The target is the sulfur carrier protein ThiS from Planctomycetaceae.

Target sequence: MAELNAQQSPGEIVVTINSQERSLPVEMNLTQLIELLKLEPRYLAIELNGQVISRKLHATTRLTEGDVLEVVTLVGGG

Starting nanobody, numbered sequentially rather than by an antibody scheme: QVQLVESGGGLVQPGGSLRLSCAASGFTISDALNSWVRQAPGEGFEWVSSITSDGTRYDGDSAKGRFTTSRDDAKNTLYLQMSNLQPEDTGVYYCATLKPTGFLDFTASWGQGTQVTVSS

Modelled complex:
Amino acid sequence: MAELNAQQSPGEIVVTINSQERSLPVEMNLTQLIELLKLEPRYLAIELNGQVISRKLHATTRLTEGDVLEVVTLVGGG
Amino acid sequence: QVQLVESGGGLVQPGGSLRLSCAASGFTISDALNSWVRQAPGEGFEWVSSITSDGTRYDGDSAKGRFTTSRDDAKNTLYLQMSNLQPEDTGVYYCATLKPTGFLDFTASWGQGTQVTVSS
Repeated sequence: MAELNAQQSPGEIVVTINSQERSLPVEMNLTQLIELLKLEPRYLAIELNGQVISRKLHATTRLTEGDVLEVVTLVGGG
Repeated sequence: QVQLVESGGGLVQPGGSLRLSCAASGFTISDALNSWVRQAPGEGFEWVSSITSDGTRYDGDSAKGRFTTSRDDAKNTLYLQMSNLQPEDTGVYYCATLKPTGFLDFTASWGQGTQVTVSS
């Protein structure tokens, strides 16, 4: 729940991650998000606005207001 | 309640240095992703730098080579050491934290900001 957003919302954007709204700092990239969520990049796929973003692009793909992400955990992959 | 209080801002001349502090309470900063974000007058917000819970640092282009983010876990405080400040660095500097609260879940918190003014 993004309670701080109502009091003071400096430099944040709202995105949807797996159907839940989240508030993030501006210019957060996918690498930072994966590390925040304690995920292993080798075992997941990221869809951003309906498009799969390859792992090599995570560090250069920044989130913007209204982005929709799906984080899909890959079972048994490496 | 989570609180973040920035301090250390002020007026400096071009080329000068400042150390900003962000004192955290209500959570342990080493459990979160902590960031510095700034806003210049009449401008949008710009990400400055971040430090993850494991201590990995990510710097924005404006920060590389001049600003260093650090964390003192004993004091529960985030720092931004700024050097070689220029007029374009003028703005309000905020600390922000993202604390994980479950699988794919986290809570965001922001401080009130501290003013940095670089002027001759």

All structures and effects on binding described here are computational predictions, not measurements.

## Trial 1: Tyr58→Ser, Leu104→Gly, Asp105→Glu

Together, these substitutions are expected to reduce affinity. In the parent, the starting nanobody, Tyr58 in CDR2 lies against the target's Thr31, Gln32 and Glu35 and hydrogen-bonds to Glu35. In CDR3, Leu104 contacts the target's Asn18 and Val71, while Asp105 forms a salt bridge with its Arg22. Serine and glycine give up much of that surface, a plausible cost, but the variant cannot be placed reliably and no single change can be blamed.

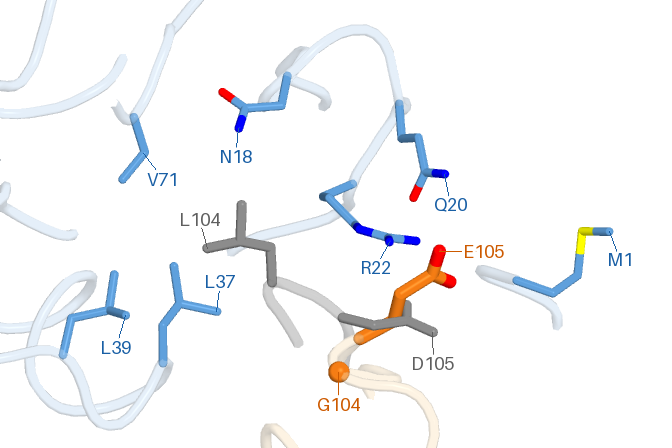
Leu104→Gly and Asp105→Glu laid onto the parent's pose near target Asn18, Arg22 and Val71, with old side chains gray, new ones orange and target residues blue. Each close-up shows one of several predicted models, with close polar atoms joined by dashes; some don't hold up in repeat predictions, and the text doesn't count them.

## Trial 2: Pro100→Leu

Predicted binding is essentially unchanged. Pro100 in CDR3 only grazes the target's Leu36 and Lys38, whereas leucine settles against Leu37 and Lys38. The fuller contact brings no clear benefit, and the parent is kept.

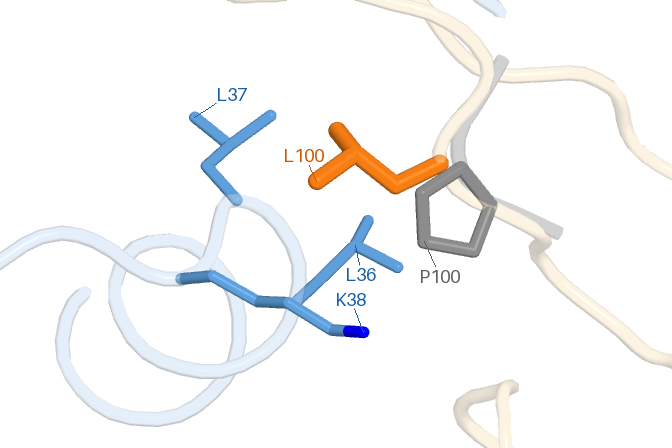
Pro100→Leu beside target Leu36, Leu37 and Lys38.

## Trial 3: Thr52→Ser

This substitution is predicted to be harmful. Thr52 in CDR2 rests against the target's Glu35, and serine keeps its hydroxyl while dropping its methyl group. The variant's binding mode is uncertain, so the contacts cannot show why so small a change matters here.

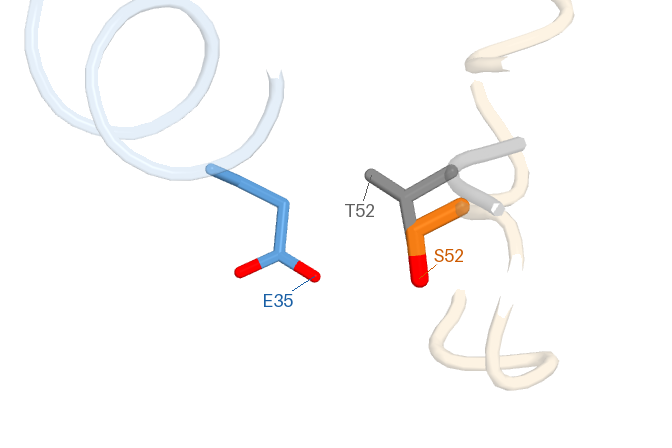
Thr52→Ser next to target Glu35.

## Trial 4: Ala108→Val

Predicted binding is greatly improved, and this variant becomes the parent. Ala108 in CDR3 just brushes the target's Ser23. Valine extends toward Glu12 and Leu24 as well, though still lightly, and the binder's framework Trp47 gains a backbone hydrogen bond to target Glu27. The larger nonpolar side chain may begin to fill a gap, but such light contacts hardly explain the size of the effect.

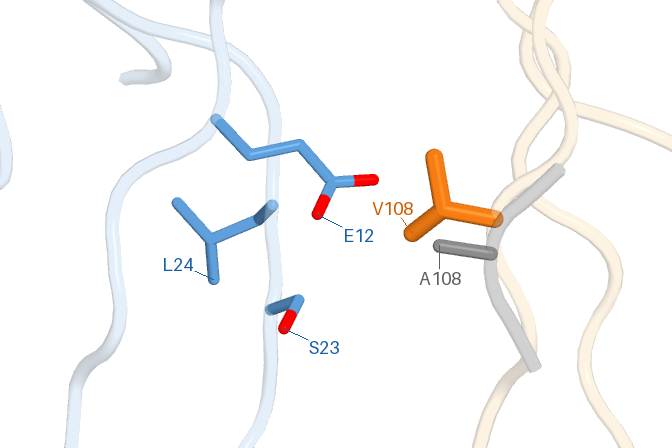
Ala108→Val near target Glu12, Ser23 and Leu24.

## Trial 5: Tyr58→His, Phe106→Thr

The pair is expected to reduce affinity sharply. The parent's Tyr58 covers target Thr31 and Gln32, and its Phe106 in CDR3 sits among target Arg22, Leu24, Leu36 and Leu37. A small, polar threonine seems a poor match for that leucine-rich patch. However, no dependable complex emerges, and the histidine may share the responsibility.

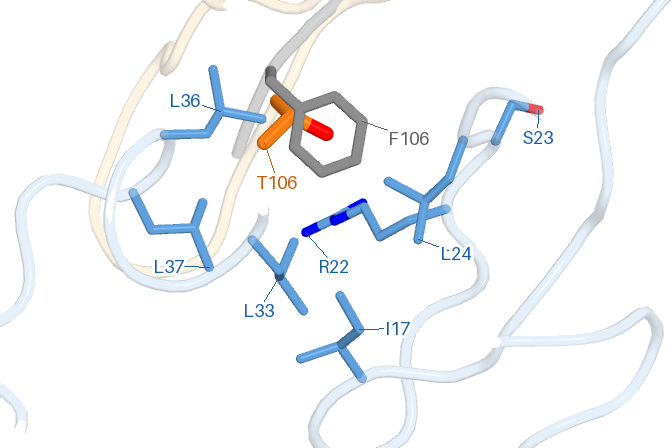
Phe106→Thr amid target Arg22, Leu24, Leu36 and Leu37.

## Trial 6: Asp105→Tyr

On its own, this change is predicted to be very harmful. Tyrosine still lies against the target's Arg22, but it cannot form the salt bridge that Asp105 makes. The likely lesson is that contact with this arginine is no substitute for pairing with its charge.

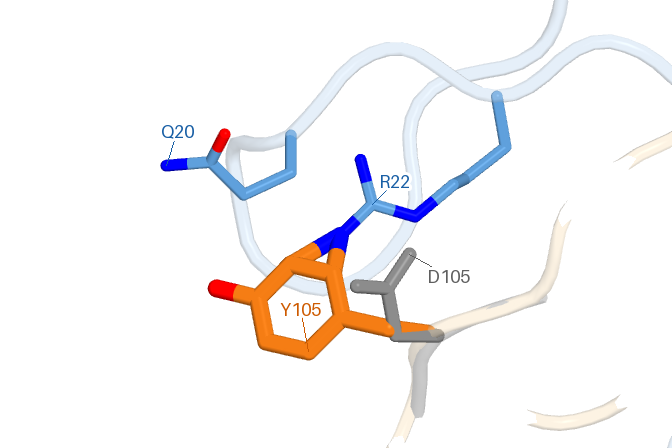
Asp105→Tyr beside target Gln20 and Arg22.

## Trial 7: Leu33→Phe, Pro100→Leu

These substitutions are expected to enhance affinity, and both are carried forward. The binder's Leu33 in CDR1 contacts target Gln32 and Leu36, and the broader phenylalanine ring also reaches Met28. Leu100 again meets target Leu37 and Lys38. The binder's Trp47 picks up contact with target Gln32, while its Ser50 and Ser53 lose hydrogen bonds to Gln32 and Lys38, respectively.

Added nonpolar contact apparently outweighs those losses. Since Pro100→Leu was neutral on an earlier parent, Phe33 is the likelier contributor, although it is never tested alone.

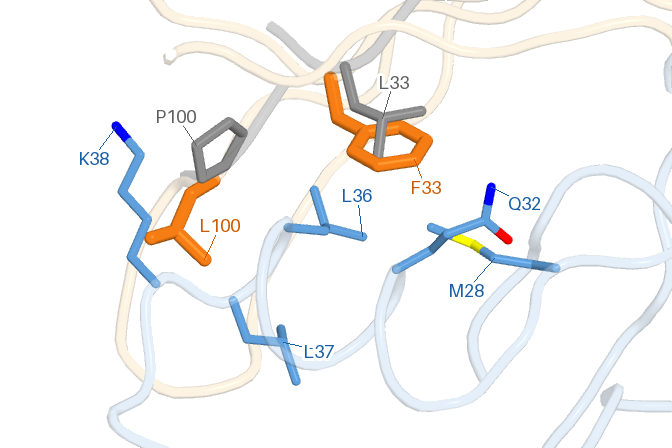
Leu33→Phe and Pro100→Leu with target Met28, Gln32, Leu36, Leu37 and Lys38.

## Trial 8: Tyr58→Leu

Predicted binding is reduced. Leucine keeps the contact with target Gln32 but loses Thr31, and it has no hydroxyl to hydrogen-bond with Glu35. The binder's Trp47 also comes away from target Val26 and Glu27. A new contact from Phe33 to target Glu35 and a restored Ser50 hydrogen bond to target Gln32 do not compensate. Tyrosine's reach and polar tip probably suit this polar stretch of helix better.

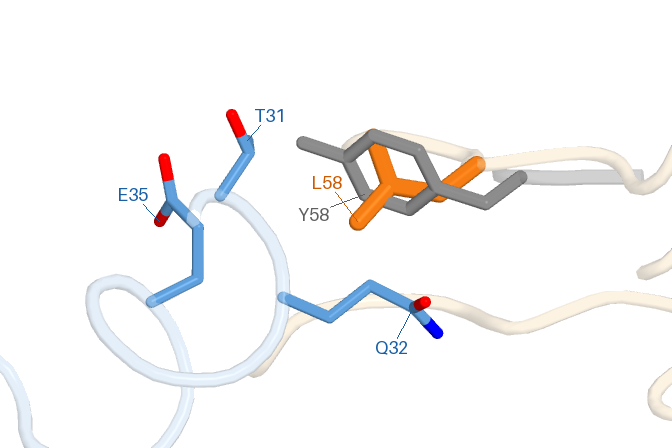
Tyr58→Leu against target Thr31, Gln32 and Glu35.

## Trial 9: Val108→Leu

This substitution is predicted to be helpful and gives a new parent. Where valine only skims target Glu12 and Ser23, leucine makes firm contact with both, along with Leu24 and Pro25. The binder's Leu98 now reaches target Leu24 too. The longer side chain seems to finish filling the space that alanine left open.

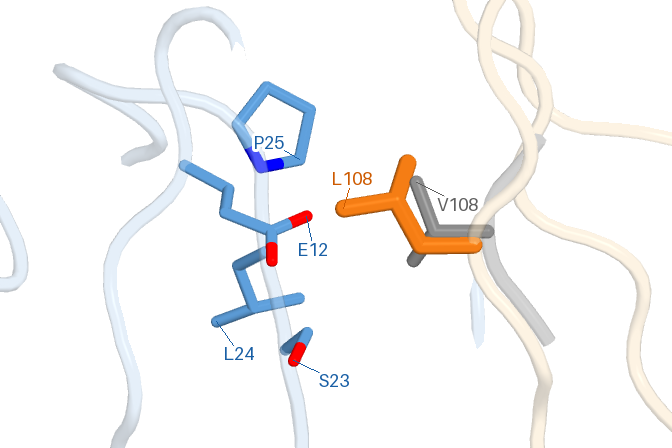
Val108→Leu among target Glu12, Ser23, Leu24 and Pro25.

## Trial 10: Leu100→His, Leu104→Asn

Predicted binding falls steeply with these two changes. Both parent leucines touch the target's Leu37, with Leu100 also meeting Lys38 and Leu104 meeting Asn18 and Val71. Putting polar groups against this largely greasy surface is probably unfavorable. The variant has no trustworthy placement, though, and the two effects cannot be separated.

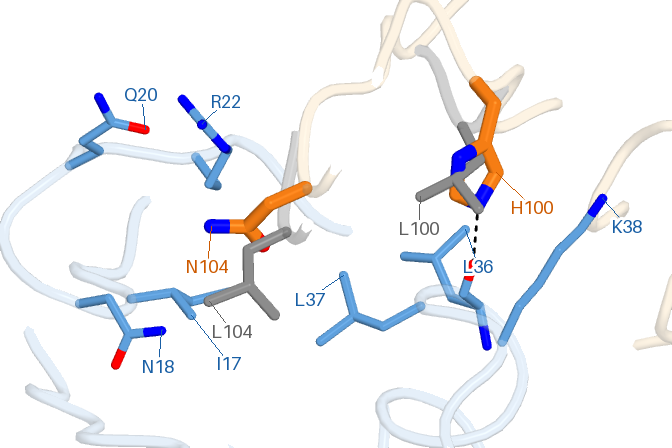
Leu100→His and Leu104→Asn near target Asn18, Arg22, Leu37 and Lys38.

## Trial 11: Thr52→Ile

The change is predicted to be harmless but no improvement, so the parent stays. Isoleucine leans on target Glu35 as threonine does, while the binder's Tyr58 loses its close fit against that glutamate. The hydroxyl at position 52 appears dispensable in this parent.

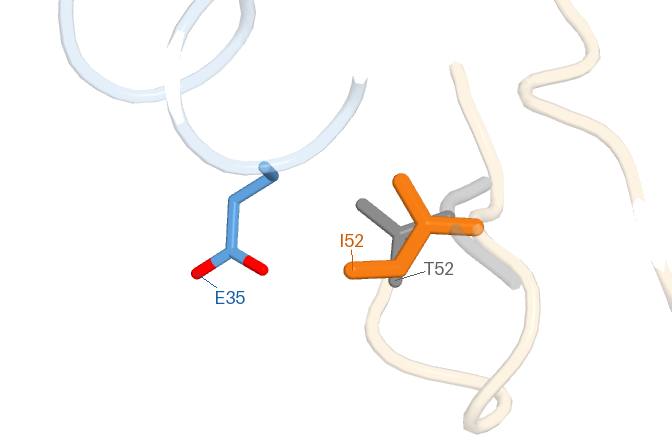
Thr52→Ile next to target Glu35.

## Trial 12: Thr52→Ser, Arg57→Thr, Thr101→Ile

Predicted binding is improved, and all three substitutions enter the parent. Ser52 has only a faint contact with target Glu35, and neither position 57 in CDR2 nor position 101 in CDR3 touches the target consistently, before or after. Elsewhere, the binder's Asp31 gains a backbone hydrogen bond to target Lys38, and Phe33 gains contact with Glu35 as Tyr58 lets go of it.

The benefit may come from a subtle repositioning of the loops, but it cannot be assigned to any one change. Thr52→Ser alone was unfavorable in the starting design, so its effect either depends on context or is outweighed here.

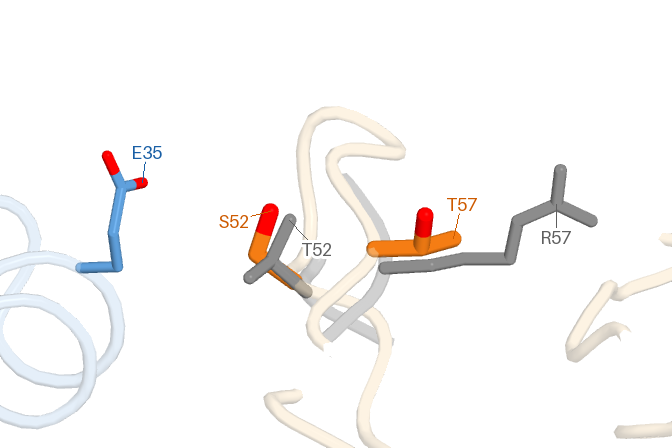
Thr52→Ser and Arg57→Thr, shown with target Glu35.

## Trial 13: Asp54→Glu

No real change in affinity is expected, and the parent is retained. Asp54 in CDR2 sits close to the target's similarly charged Glu35. Glutamate makes no lasting target contact, and the binder's Tyr58 regains its hydrogen bond to Glu35. Both look favorable, so the contacts leave the flat result unexplained.

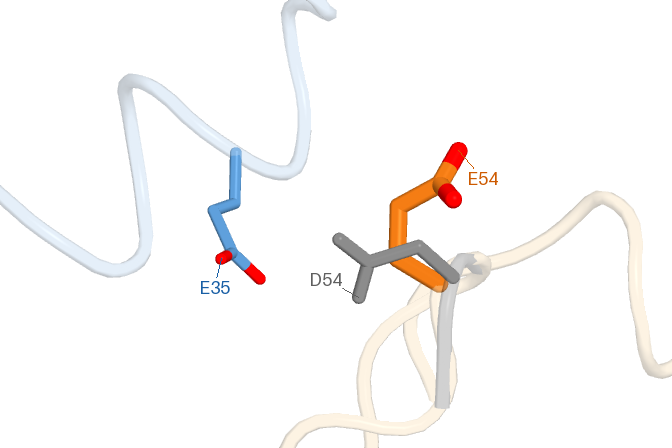
Asp54→Glu near target Glu35.

## Trial 14: Leu108→Lys

Lysine here is expected to reduce affinity substantially. It forms a salt bridge with target Glu12 and a hydrogen bond to Ser9, but gives up leucine's contacts with Leu24 and Pro25. The binder's Phe33, Leu98 and Phe106 also lose touch with target Glu35, Met28 and Ile17, respectively, although Trp110 gains Ser9. Polar bonds that compete with water seem to be a poor trade for nonpolar contact at this site.

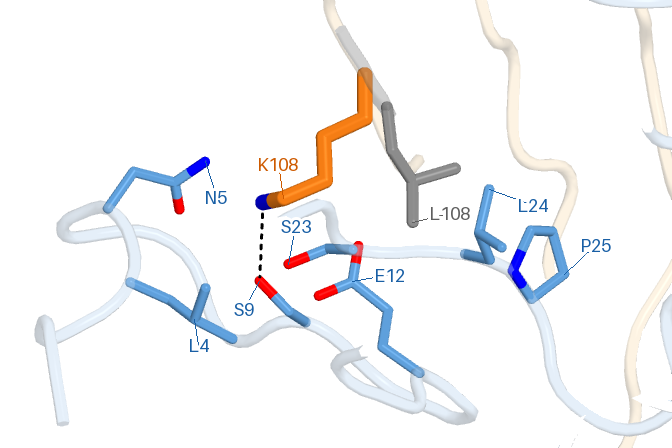
Leu108→Lys with target Ser9, Glu12, Ser23, Leu24 and Pro25.

## Trial 15: Leu98→Gln, Leu100→Val, Leu108→Ile

This set of CDR3 changes is predicted to be harmful. Gln98 keeps target Pro25 and Leu36 but loses Leu24 and Met28. Val100 holds on to target Leu37 and trades Lys38 for Leu36, while Ile108 retains the same partners as leucine. The binder's Leu104 also slips off target Leu37, and Phe45 gains Val26. A polar glutamine in a hydrophobic patch is a reasonable suspect, but it is not tested separately.

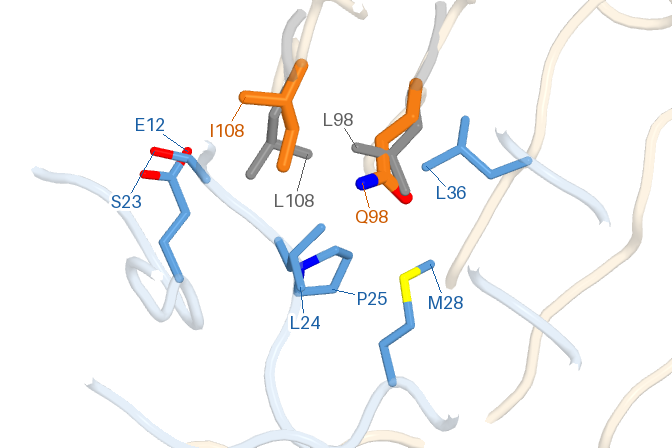
Leu98→Gln and Leu108→Ile near target Glu12, Ser23, Leu24, Pro25, Met28 and Leu36.

## Trial 16: Ser52→Arg, Leu104→Ile

Predicted binding is much reduced, even though Arg52 makes a salt bridge with target Glu35. Ile104 preserves the backbone hydrogen bond to target Arg22 and the contacts with Asn18 and Leu37, while exchanging Val71 for Ile17. Meanwhile, the binder's Asp31 loses its bond to target Lys38, Tyr58 leaves Gln32, and Asp54 is no longer close to Glu35. Arginine's bulk or isoleucine's different branching could be disturbing the fit.

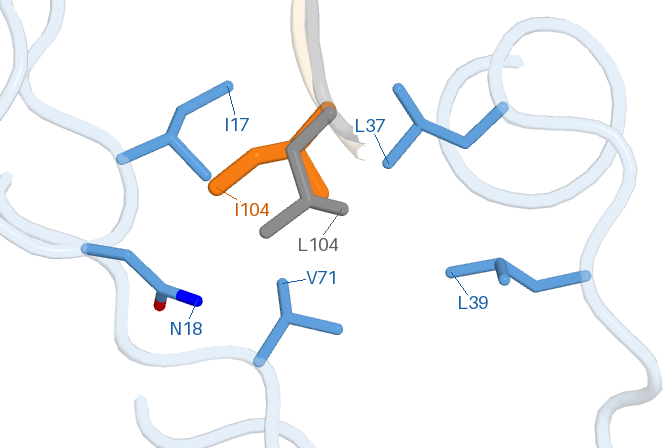
Leu104→Ile among target Ile17, Asn18, Leu37 and Val71.

## Trial 17: Phe33→Ile, Phe106→Leu

A large drop in affinity is predicted. Ile33 keeps target Met28, Gln32 and Leu36 but loses Glu35. Leu106 retains Leu36 and Leu37 but no longer reaches Ile17, Arg22 or Leu24. The binder's Asp54 gains contact and a backbone hydrogen bond with target Glu35, but the bonds from Asp31 to target Lys38 and from Trp47 to target Glu27 disappear, as does Phe103's contact with target Thr73. Both replacements are hydrophobic, which suggests that size and shape matter at one or both positions.

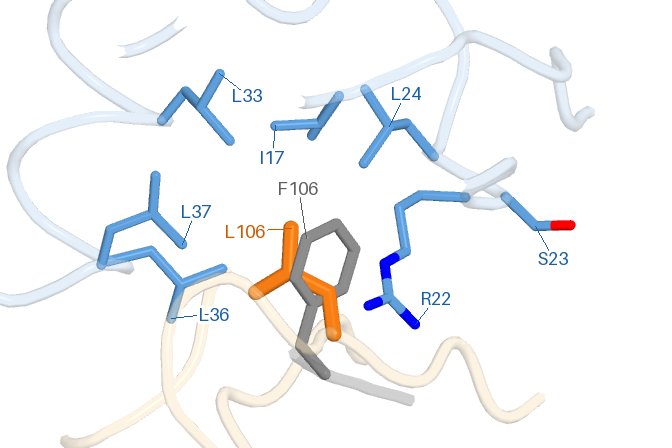
Phe106→Leu amid target Ile17, Arg22, Leu24, Leu36 and Leu37.

## The final design and what the target wants

The best design is the one from trial 12, carrying Leu33→Phe, Thr52→Ser, Arg57→Thr, Pro100→Leu, Thr101→Ile and Ala108→Leu. Its interface is modelled with confidence, and its predicted binding is far better than that of the starting nanobody.

Final sequence: QVQLVESGGGLVQPGGSLRLSCAASGFTISDAFNSWVRQAPGEGFEWVSSISSDGTTYDGDSAKGRFTTSRDDAKNTLYLQMSNLQPEDTGVYYCATLKLIGFLDFTLSWGQGTQVTVSS

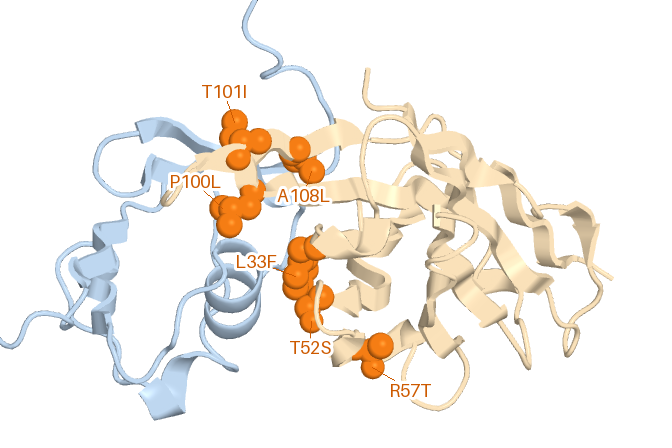
The whole final complex, with the target pale blue, the binder pale orange and side chains that differ from the start as orange spheres.

The predictions favor broad hydrophobic coverage of the target's Leu24, Pro25, Met28, Leu36 and Leu37. The binder supplies it through leucines at 98, 100, 104 and 108 and phenylalanines at 33 and 106. The evidence is cleanest at 108, where leucine outperforms valine and valine outperforms alanine. Support for the others comes from combined substitutions, and position 100 also tolerates proline.

Around that core, the predictions favor Asp105 paired with target Arg22 and Tyr58 over target Thr31 and Gln32. The binder's Phe45, Trp47 and Trp110 also contact the target in the final model, though they are never varied. Positions 52 and 54 allow some latitude, depending on context.

The changes to avoid, by these predictions, are shrinking the aromatic side chains, making the core leucines polar, and removing the charge at 105. New salt bridges deserve caution too, since both variants that add one lose other contacts and are predicted to bind much less well.